Q: A phenylalanine on a helix of ParE, a plasmid stabilization system protein from Acidaminobacter, sits where both chains of an antibody Fv meet it.

The target is: MDNTFTIEYLPLAEEDIKTIFDYIRIDDPNTAVKILDQFDKKIDLLTNFPYMGAVPRDPYIAQMKYRFLVVETFLVFYVVMEELNKVEIRRVFNSKQKYDAFL

The starting Fv is: VH: QVQLVQSGGGVVQPRRSLRLSCAASGFTIRNSQMHWVRQAPGKGLEWVAVISKRISLIYYADSVKGRFTVSRDNSKNTLYLQMNSLRAEDTSVYYCARELRIEGDGGYDTYYIETWGQGTLVTVSS VL: QPVLTQPPSASGSPGQRVTISCSGSSSNIGRNDVNWYQQLPGTAPKLLIYSNNKRASGVPDRFSGSKSGTSASLAISGLQSEDEAVYYCAALDDKNALMWVFGGGTKLTVL

Predicted complex (target, then binder):
Amino acid sequence: MDNTFTIEYLPLAEEDIKTIFDYIRIDDPNTAVKILDQFDKKIDLLTNFPYMGAVPRDPYIAQMKYRFLVVETFLVFYVVMEELNKVEIRRVFNSKQKYDAFL
Amino acid sequence: QVQLVQSGGGVVQPRRSLRLSCAASGFTIRNSQMHWVRQAPGKGLEWVAVISKRISLIYYADSVKGRFTVSRDNSKNTLYLQMNSLRAEDTSVYYCARELRIEGDGGYDTYYIETWGQGTLVTVSS
Amino acid sequence: QPVLTQPPSASGSPGQRVTISCSGSSSNIGRNDVNWYQQLPGTAPKLLIYSNNKRASGVPDRFSGSKSGTSASLAISGLQSEDEAVYYCAALDDKNALMWVFGGGTKLTVL
């Protein structure tokens, strides 16, 4: 039986993406739109391939069952809730941030 | 067949509220970037708000920011415009509108409003 | 005050060619595609031209669009009485990403 997963964004994840979009569009609106489109396209793949994202190497973060996608310089952290057929998008950070304190 | 069917308009007094509804059929509203556009009597089109597809990025015209709120209910395939603190200058026909993105020449996308709702008249008067 | 500038009216006789201009700036028409909408009295706008010069489904060949620099033009050849409507140009504006800006509309009268 083919299972497709629903994608849900936590409010913090939506705010992370909004902050990224608003920051970039001040000086480069075209890149901001492209990055938003890339977020949309890559996150949508999780409907059929929820485990495609990498598992963080940090043992503390890995214990929390996070996976992440890479979109340009950004990391999209999510968890798979298989019993609910749901993928929950939790946070989006720049890859250079120390994000472990914020997960 | 793609359609947008609107409801919820009427006559209201200043500083009161109304909620407009825009029910979609023939497509999934979550997968489209949606707009509200209004037209005062005898005037041109004025952009009001956008909600992005999937990620709910919402932006408003300065004239309505802080008073109007866009939302969508994906289970009902319906877009809403909550209008609070209404003013006489908000009197307009309000349209919901579906934006399409099509892959264009040279790998660039092109954007246009493909489908408009039938419009809902909101009259704000004492 | 509309962001894009159109003449408020235009007219022509049946069979003639009419053009409607639309003037913008580098942040809208200069960098983004122009669309045109037809609005018949008492109805919602309807897509006529997208991507500067491509006709929407069902739009006759006598409608054409063009763009040069920060300006755009809608041409209607072989004018017919049913072409009597208000025509709006539109474009995205990079200063307010995701925002559509419209012209003030041109009322076309068929004499």

What surrounds that ring?

A: Target Phe21 meets VH Leu57 and Tyr59 in CDR-H2, and VL Ala97 and Leu98 in CDR-L3. Further along the site lie the target's acidic Asp37, Asp40 and Asp44. Every structure and outcome here is computed, with nothing measured. Numbering is sequential along each chain, and residues without VH or VL belong to the target. Each variant is compared with the parent, the best design so far.

Q: Quick check on VH K53R and I55V with VL D94T: gain, loss, or wash?

A: A predicted wash, so the parent stays. VH Arg53 adds a salt bridge to Asp40, which the lysine simply rests against. VH Val55 keeps Tyr9 and Ile17 and adds Glu14, while VL Thr94 still meets Pro29. Together, the new contacts bring no evident benefit.

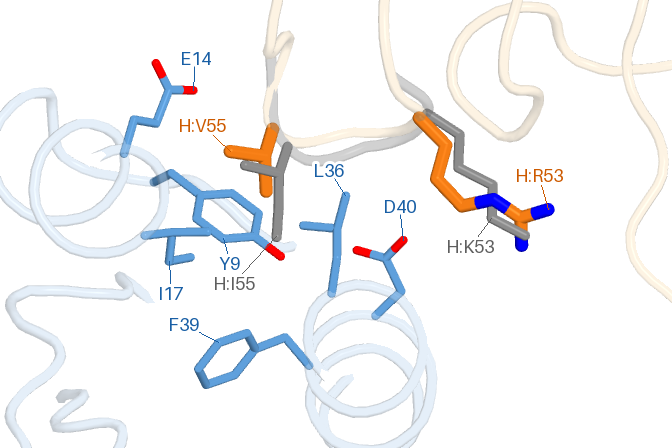
VH I55V and K53R near Tyr9, Ile17 and Asp40, with old side chains gray, new ones orange and target residues blue. The close-ups each come from a single predicted structure, whose polar contacts are dashed; the text follows the consensus of the predictions, so the two can differ.

Q: Does VH L57I give better affinity than the parent has?

A: No, predicted affinity is about equal, and leucine stays. Isoleucine keeps Lys18 and Leu36 but loses Phe21, suggesting that similar hydrophobic bulk can serve without touching the ring.

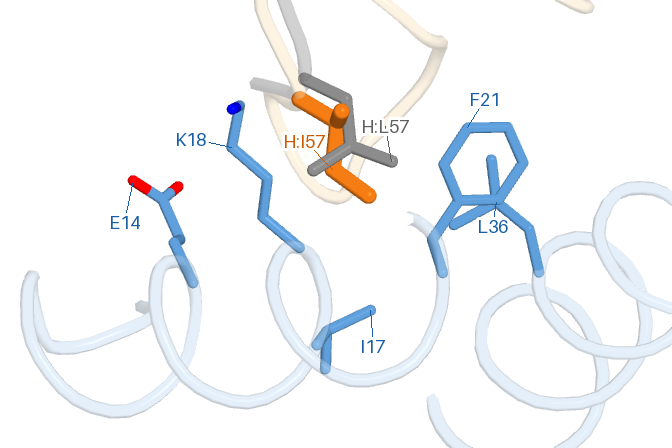
VH L57I among Lys18, Phe21 and Leu36.

Q: Claim: the VH Q33Y variant binds better than the parent. Agree or disagree?

A: Agree, it is predicted to bind better, and it becomes the parent. The CDR-H1 glutamine has no lasting contact, whereas tyrosine lies against Asp37 and hydrogen bonds to it. Its rigid ring probably positions the hydroxyl well for the carboxylate. Elsewhere, VH Ile55 gains Phe39 and Asp40, and VH Glu103 forms a salt bridge with Lys41.

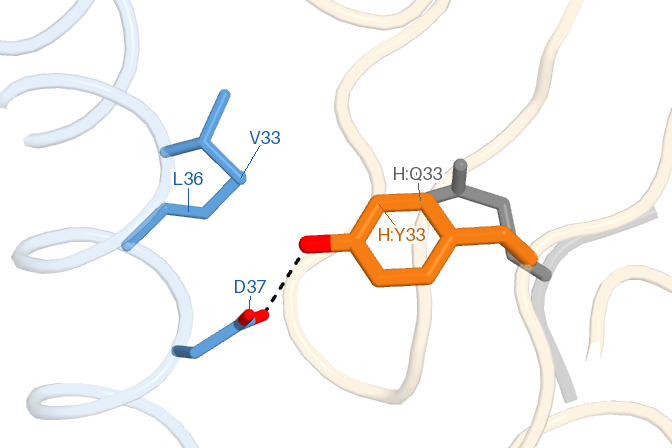
VH Q33Y beside Val33, Leu36 and Asp37.

Q: Does the VH Y59K variant still hold onto the target as well?

A: No, its predicted hold is weaker, so tyrosine stays. The ring's contact with Phe21 and the hydrogen bond to Asp22 vanish, and lysine puts a positive charge near Arg25, which probably repels it. VH Arg54 also loses its Asp40 salt bridge, and VL Ala97 leaves Arg25.

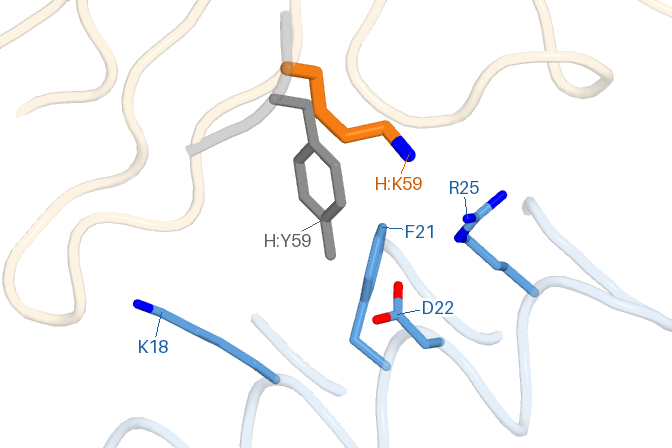
VH Y59K with Phe21, Asp22 and Arg25.

Q: True or false: VH Y108R with VL K95N would outperform the parent.

A: True, as modelled, and both carry forward. Neither original residue engages the target steadily. Now VH Arg108 in CDR-H3 rests against Asn30, and VL Asn95 grazes Arg25, though VL Ala97 loses Pro29. Removing a lysine near Arg25 may ease repulsion, but neither mutation can be credited separately.

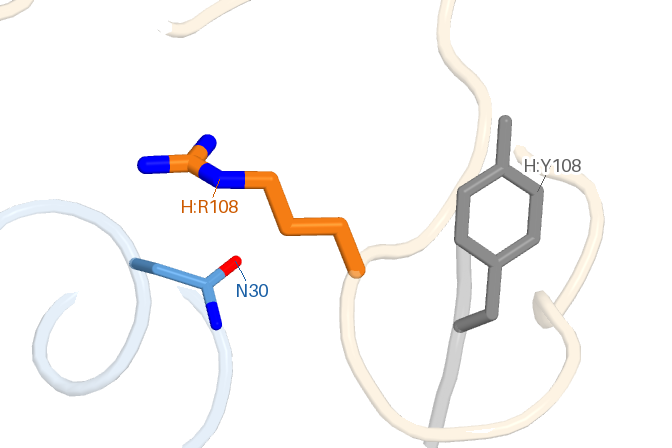
VH Y108R near Asn30, with the old binder laid onto the new pose.

Q: Gain, loss, or wash for VH I55L, L57D and Y59K?

A: A large predicted loss, and the parent stays. The variant cannot be placed reliably, so its contacts are unknown. In the parent, VH Ile55 nestles among Tyr9, Ile17, Leu36, Phe39 and Asp40, and VH Leu57 covers Lys18, Phe21 and Leu36. Burying an aspartate there is probably costly, and VH Y59K is already unfavorable alone.

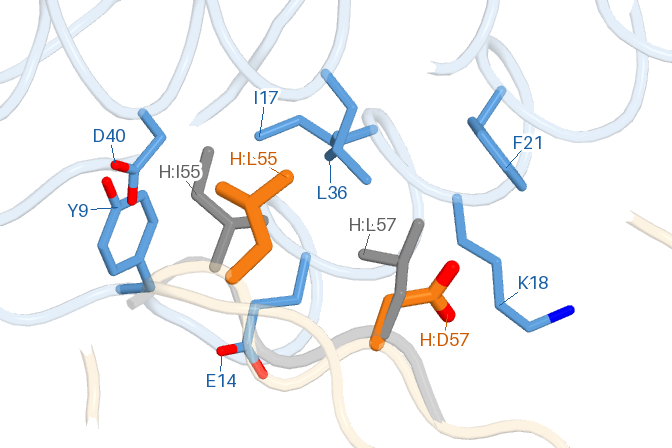
VH I55L and L57D near Ile17, Phe21 and Leu36, with the variant laid onto the earlier pose.

Q: Do VH I55A and D105P improve affinity?

A: No, predicted affinity is far poorer, and neither is kept. No dependable binding arrangement emerges. Alanine may be too small for the hydrophobic patch around Tyr9 and Ile17. VH Asp105 has no stable contact to lose, but proline could reshape CDR-H3, so either mutation might be responsible.

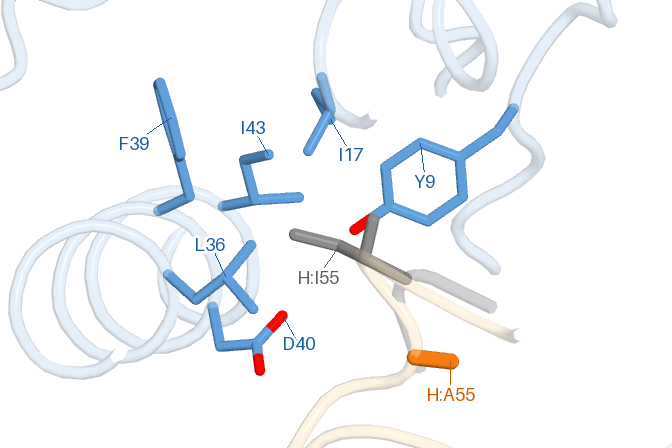
VH I55A among Tyr9, Ile17, Leu36 and Phe39.

Q: Claim: VH Y59N with VL A97Q makes a better binder. Agree or disagree?

A: Disagree; it is predicted to bind far worse and is dropped. VH Asn59 gives up the tyrosine's contacts with Lys18, Phe21 and Asp22. VL Gln97 hydrogen bonds to Arg25, which alanine only touches, and reaches Phe21, Pro29 and Val33. But the Fv shifts, and VH Tyr33 and VH Lys53 lose their bonds to Asp37. The missing ring, the added bulk or both may displace it.

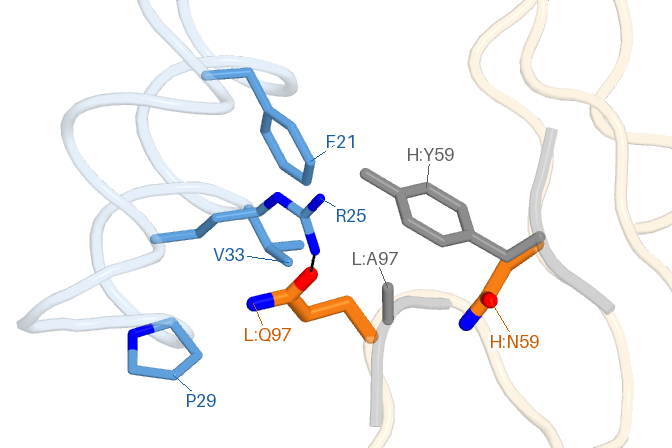
VL A97Q and VH Y59N near Phe21, Arg25 and Pro29, with the old binder laid onto the new pose.

Q: Does the VH R54T variant hold on as well as the parent?

A: No, it is expected to hold less well, so arginine stays. Threonine preserves the backbone hydrogen bond to Asp40 but loses the salt bridges to Asp40 and Asp44, and VH Tyr59 loses Lys18. In this version of the loop, arginine's reach and charge seem useful.

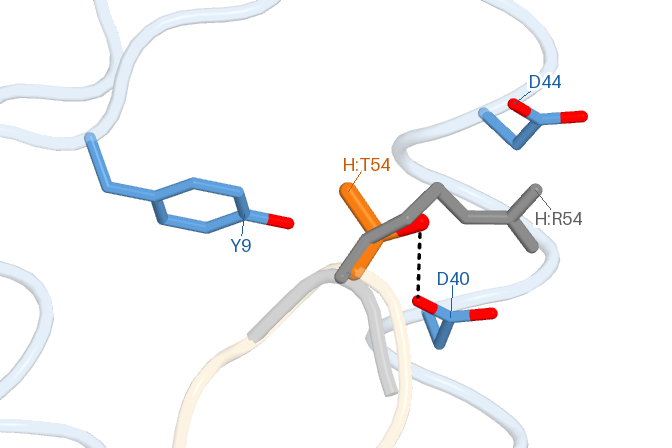
VH R54T beside Tyr9, Asp40 and Asp44.

Q: True or false: VH S52N, I58P and Y59F together would beat the parent.

A: False, they are predicted to fall far short, and none is kept. VH Phe59 still meets Phe21 but lacks the hydroxyl for Asp22. VH Asn52 brushes Asp40 instead of Leu36, and VH Pro58 loses a faint touch on Lys18. VH Arg54's Asp40 salt bridge goes too, and VH Tyr33 and VH Ile55 leave Leu36. Proline may distort the loop, but the effects cannot be separated.

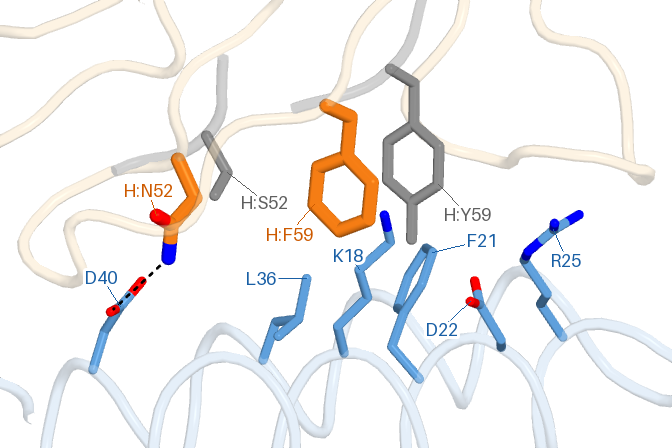
VH Y59F and S52N with Phe21, Asp22, Leu36 and Asp40.

Q: Quick check on VH R30S: gain, loss, or wash?

A: A predicted loss, so arginine stays. Although this CDR-H1 arginine hydrogen bonds to Ile7's backbone in the starting design, it has no steady contact in the parent, and serine makes none either. The contacts don't explain this result.

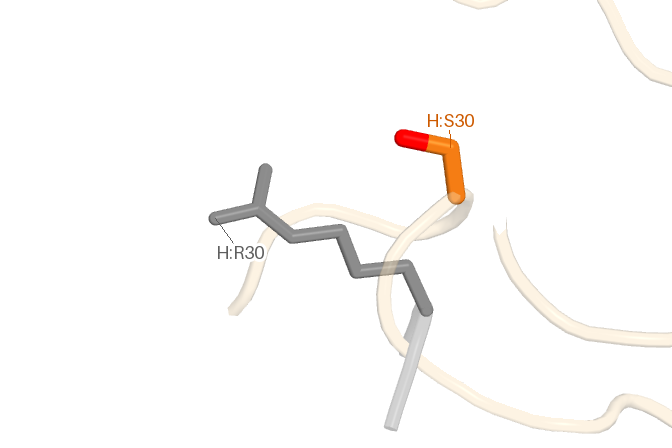
VH R30S, with no target residue close enough to draw.

Q: Does VH L57S with VL L98R give better affinity?

A: No, computed affinity is far poorer, and the parent stands. The variant's placement is uncertain. Both leucines lie against Phe21 in the parent, so a small polar residue and a charged one probably strip the ring of its hydrophobic cover.

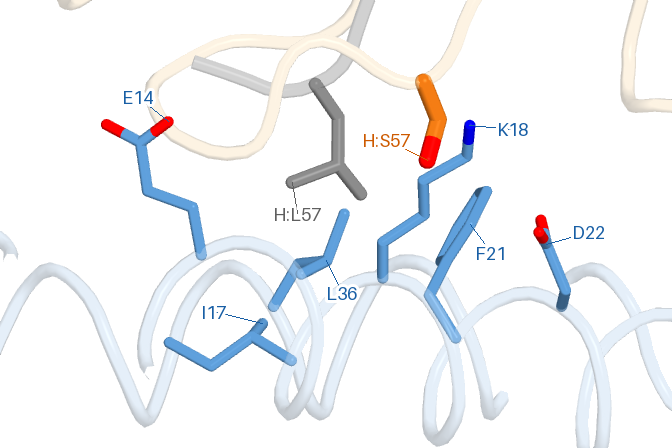
VH L57S near Lys18, Phe21 and Leu36.

Q: Claim: VH R54L with VL D94N and A97P binds better. Agree or disagree?

A: Disagree; predicted binding is far worse, and all are discarded. VH Leu54 touches Asp44 but loses the salt bridges and backbone hydrogen bond. VL Asn94 keeps Pro29, and VL Pro97 spreads from Arg25 onto Phe21, Pro29 and Val33, while VH Tyr59 sits less snugly against Lys18 and Asp22. The wider VL contact apparently cannot offset the losses.

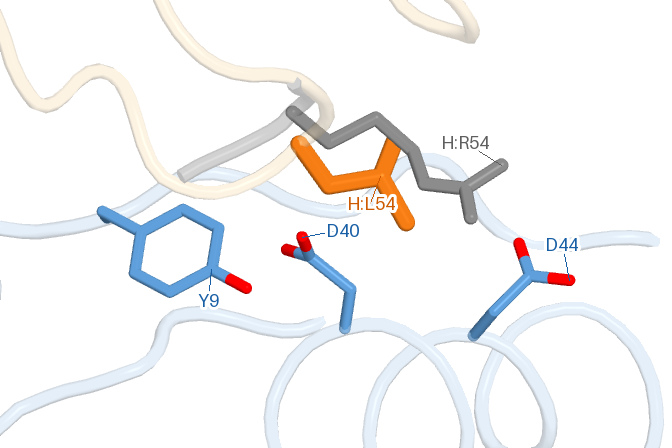
VH R54L beside Tyr9, Asp40 and Asp44.

Q: With VH R54G, I55V and S56G, does the Fv hold on as well as before?

A: Yes, and even better by prediction, making this the parent. VH Gly54 only skims Tyr9 and Asp40, giving up the salt bridges. VH Val55 keeps Tyr9 and Ile17, trading Leu36, Phe39 and Asp40 for Glu14, and VH Gly56 loses serine's slight touch on Glu14. VH Tyr59 gains a hydrogen bond to Lys18, while VH Lys53 loses its Asp37 salt bridge. Glycines permit unusual backbone angles, so the loop may settle more comfortably.

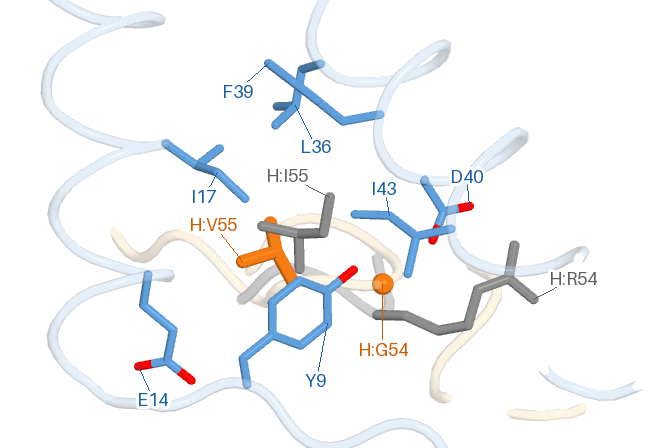
VH I55V and R54G among Tyr9, Glu14, Ile17 and Asp40.

Q: True or false: VH G54R would outperform this parent.

A: False, it is predicted to underperform badly, so glycine stays. Arginine forms a salt bridge with Asp44 and VH Lys53 regains Asp37, while VH Val55 swaps Glu14 for Leu36. This isolates glycine's value in the remodelled loop, where backbone freedom or small size seems to outweigh charge pairing.

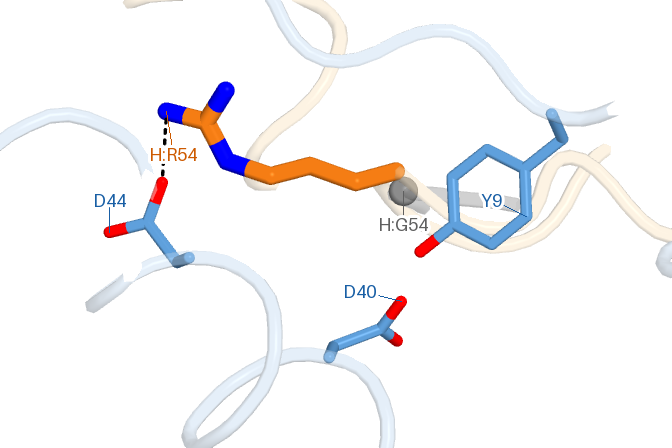
VH G54R with Tyr9, Asp40 and Asp44.

Q: Which design is best overall?

A: The one carrying VH Q33Y, R54G, I55V, S56G and Y108R with VL K95N. It is predicted to bind far better than the start, with a confidently modelled interface.

Its sequence is: VH: QVQLVQSGGGVVQPRRSLRLSCAASGFTIRNSYMHWVRQAPGKGLEWVAVISKGVGLIYYADSVKGRFTVSRDNSKNTLYLQMNSLRAEDTSVYYCARELRIEGDGGRDTYYIETWGQGTLVTVSS VL: QPVLTQPPSASGSPGQRVTISCSGSSSNIGRNDVNWYQQLPGTAPKLLIYSNNKRASGVPDRFSGSKSGTSASLAISGLQSEDEAVYYCAALDDNNALMWVFGGGTKLTVL

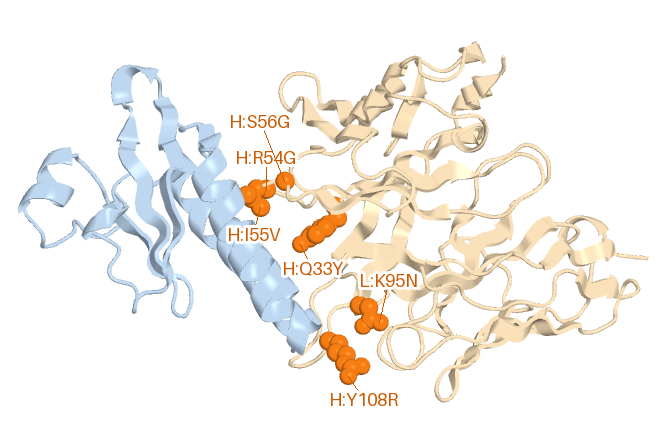
The whole final complex, with the target pale blue, the binder pale orange and side chains that differ from the start as orange spheres.

Q: What does this target want from a binder?

A: The predictions favor hydrophobic cover around Phe21 and Leu36, from VL Leu98 and a leucine or isoleucine at VH 57. They favor tyrosine at VH 59, meeting Phe21 and hydrogen bonding to Lys18 and Asp22, and at VH 33, bonding to Asp37. Tyr9 and Ile17 suit a branched hydrophobic residue at VH 55, in the best design a valine flanked by glycines.

Around that core, VH Arg101 pairs with Asp37, VH Asp109 pairs with Lys34 and VH Tyr111 meets Val33, though no variant tests them. VH Arg30 is worth keeping, as is probably the small VL Ala97.

The predictions argue against lysine at VH 59 and arginine at VH 54 in the glycine-rich loop. Less certainly, since these come only in combinations, they discourage polar or charged replacements for the leucines around Phe21, alanine at VH 55 and new prolines in the binding loops.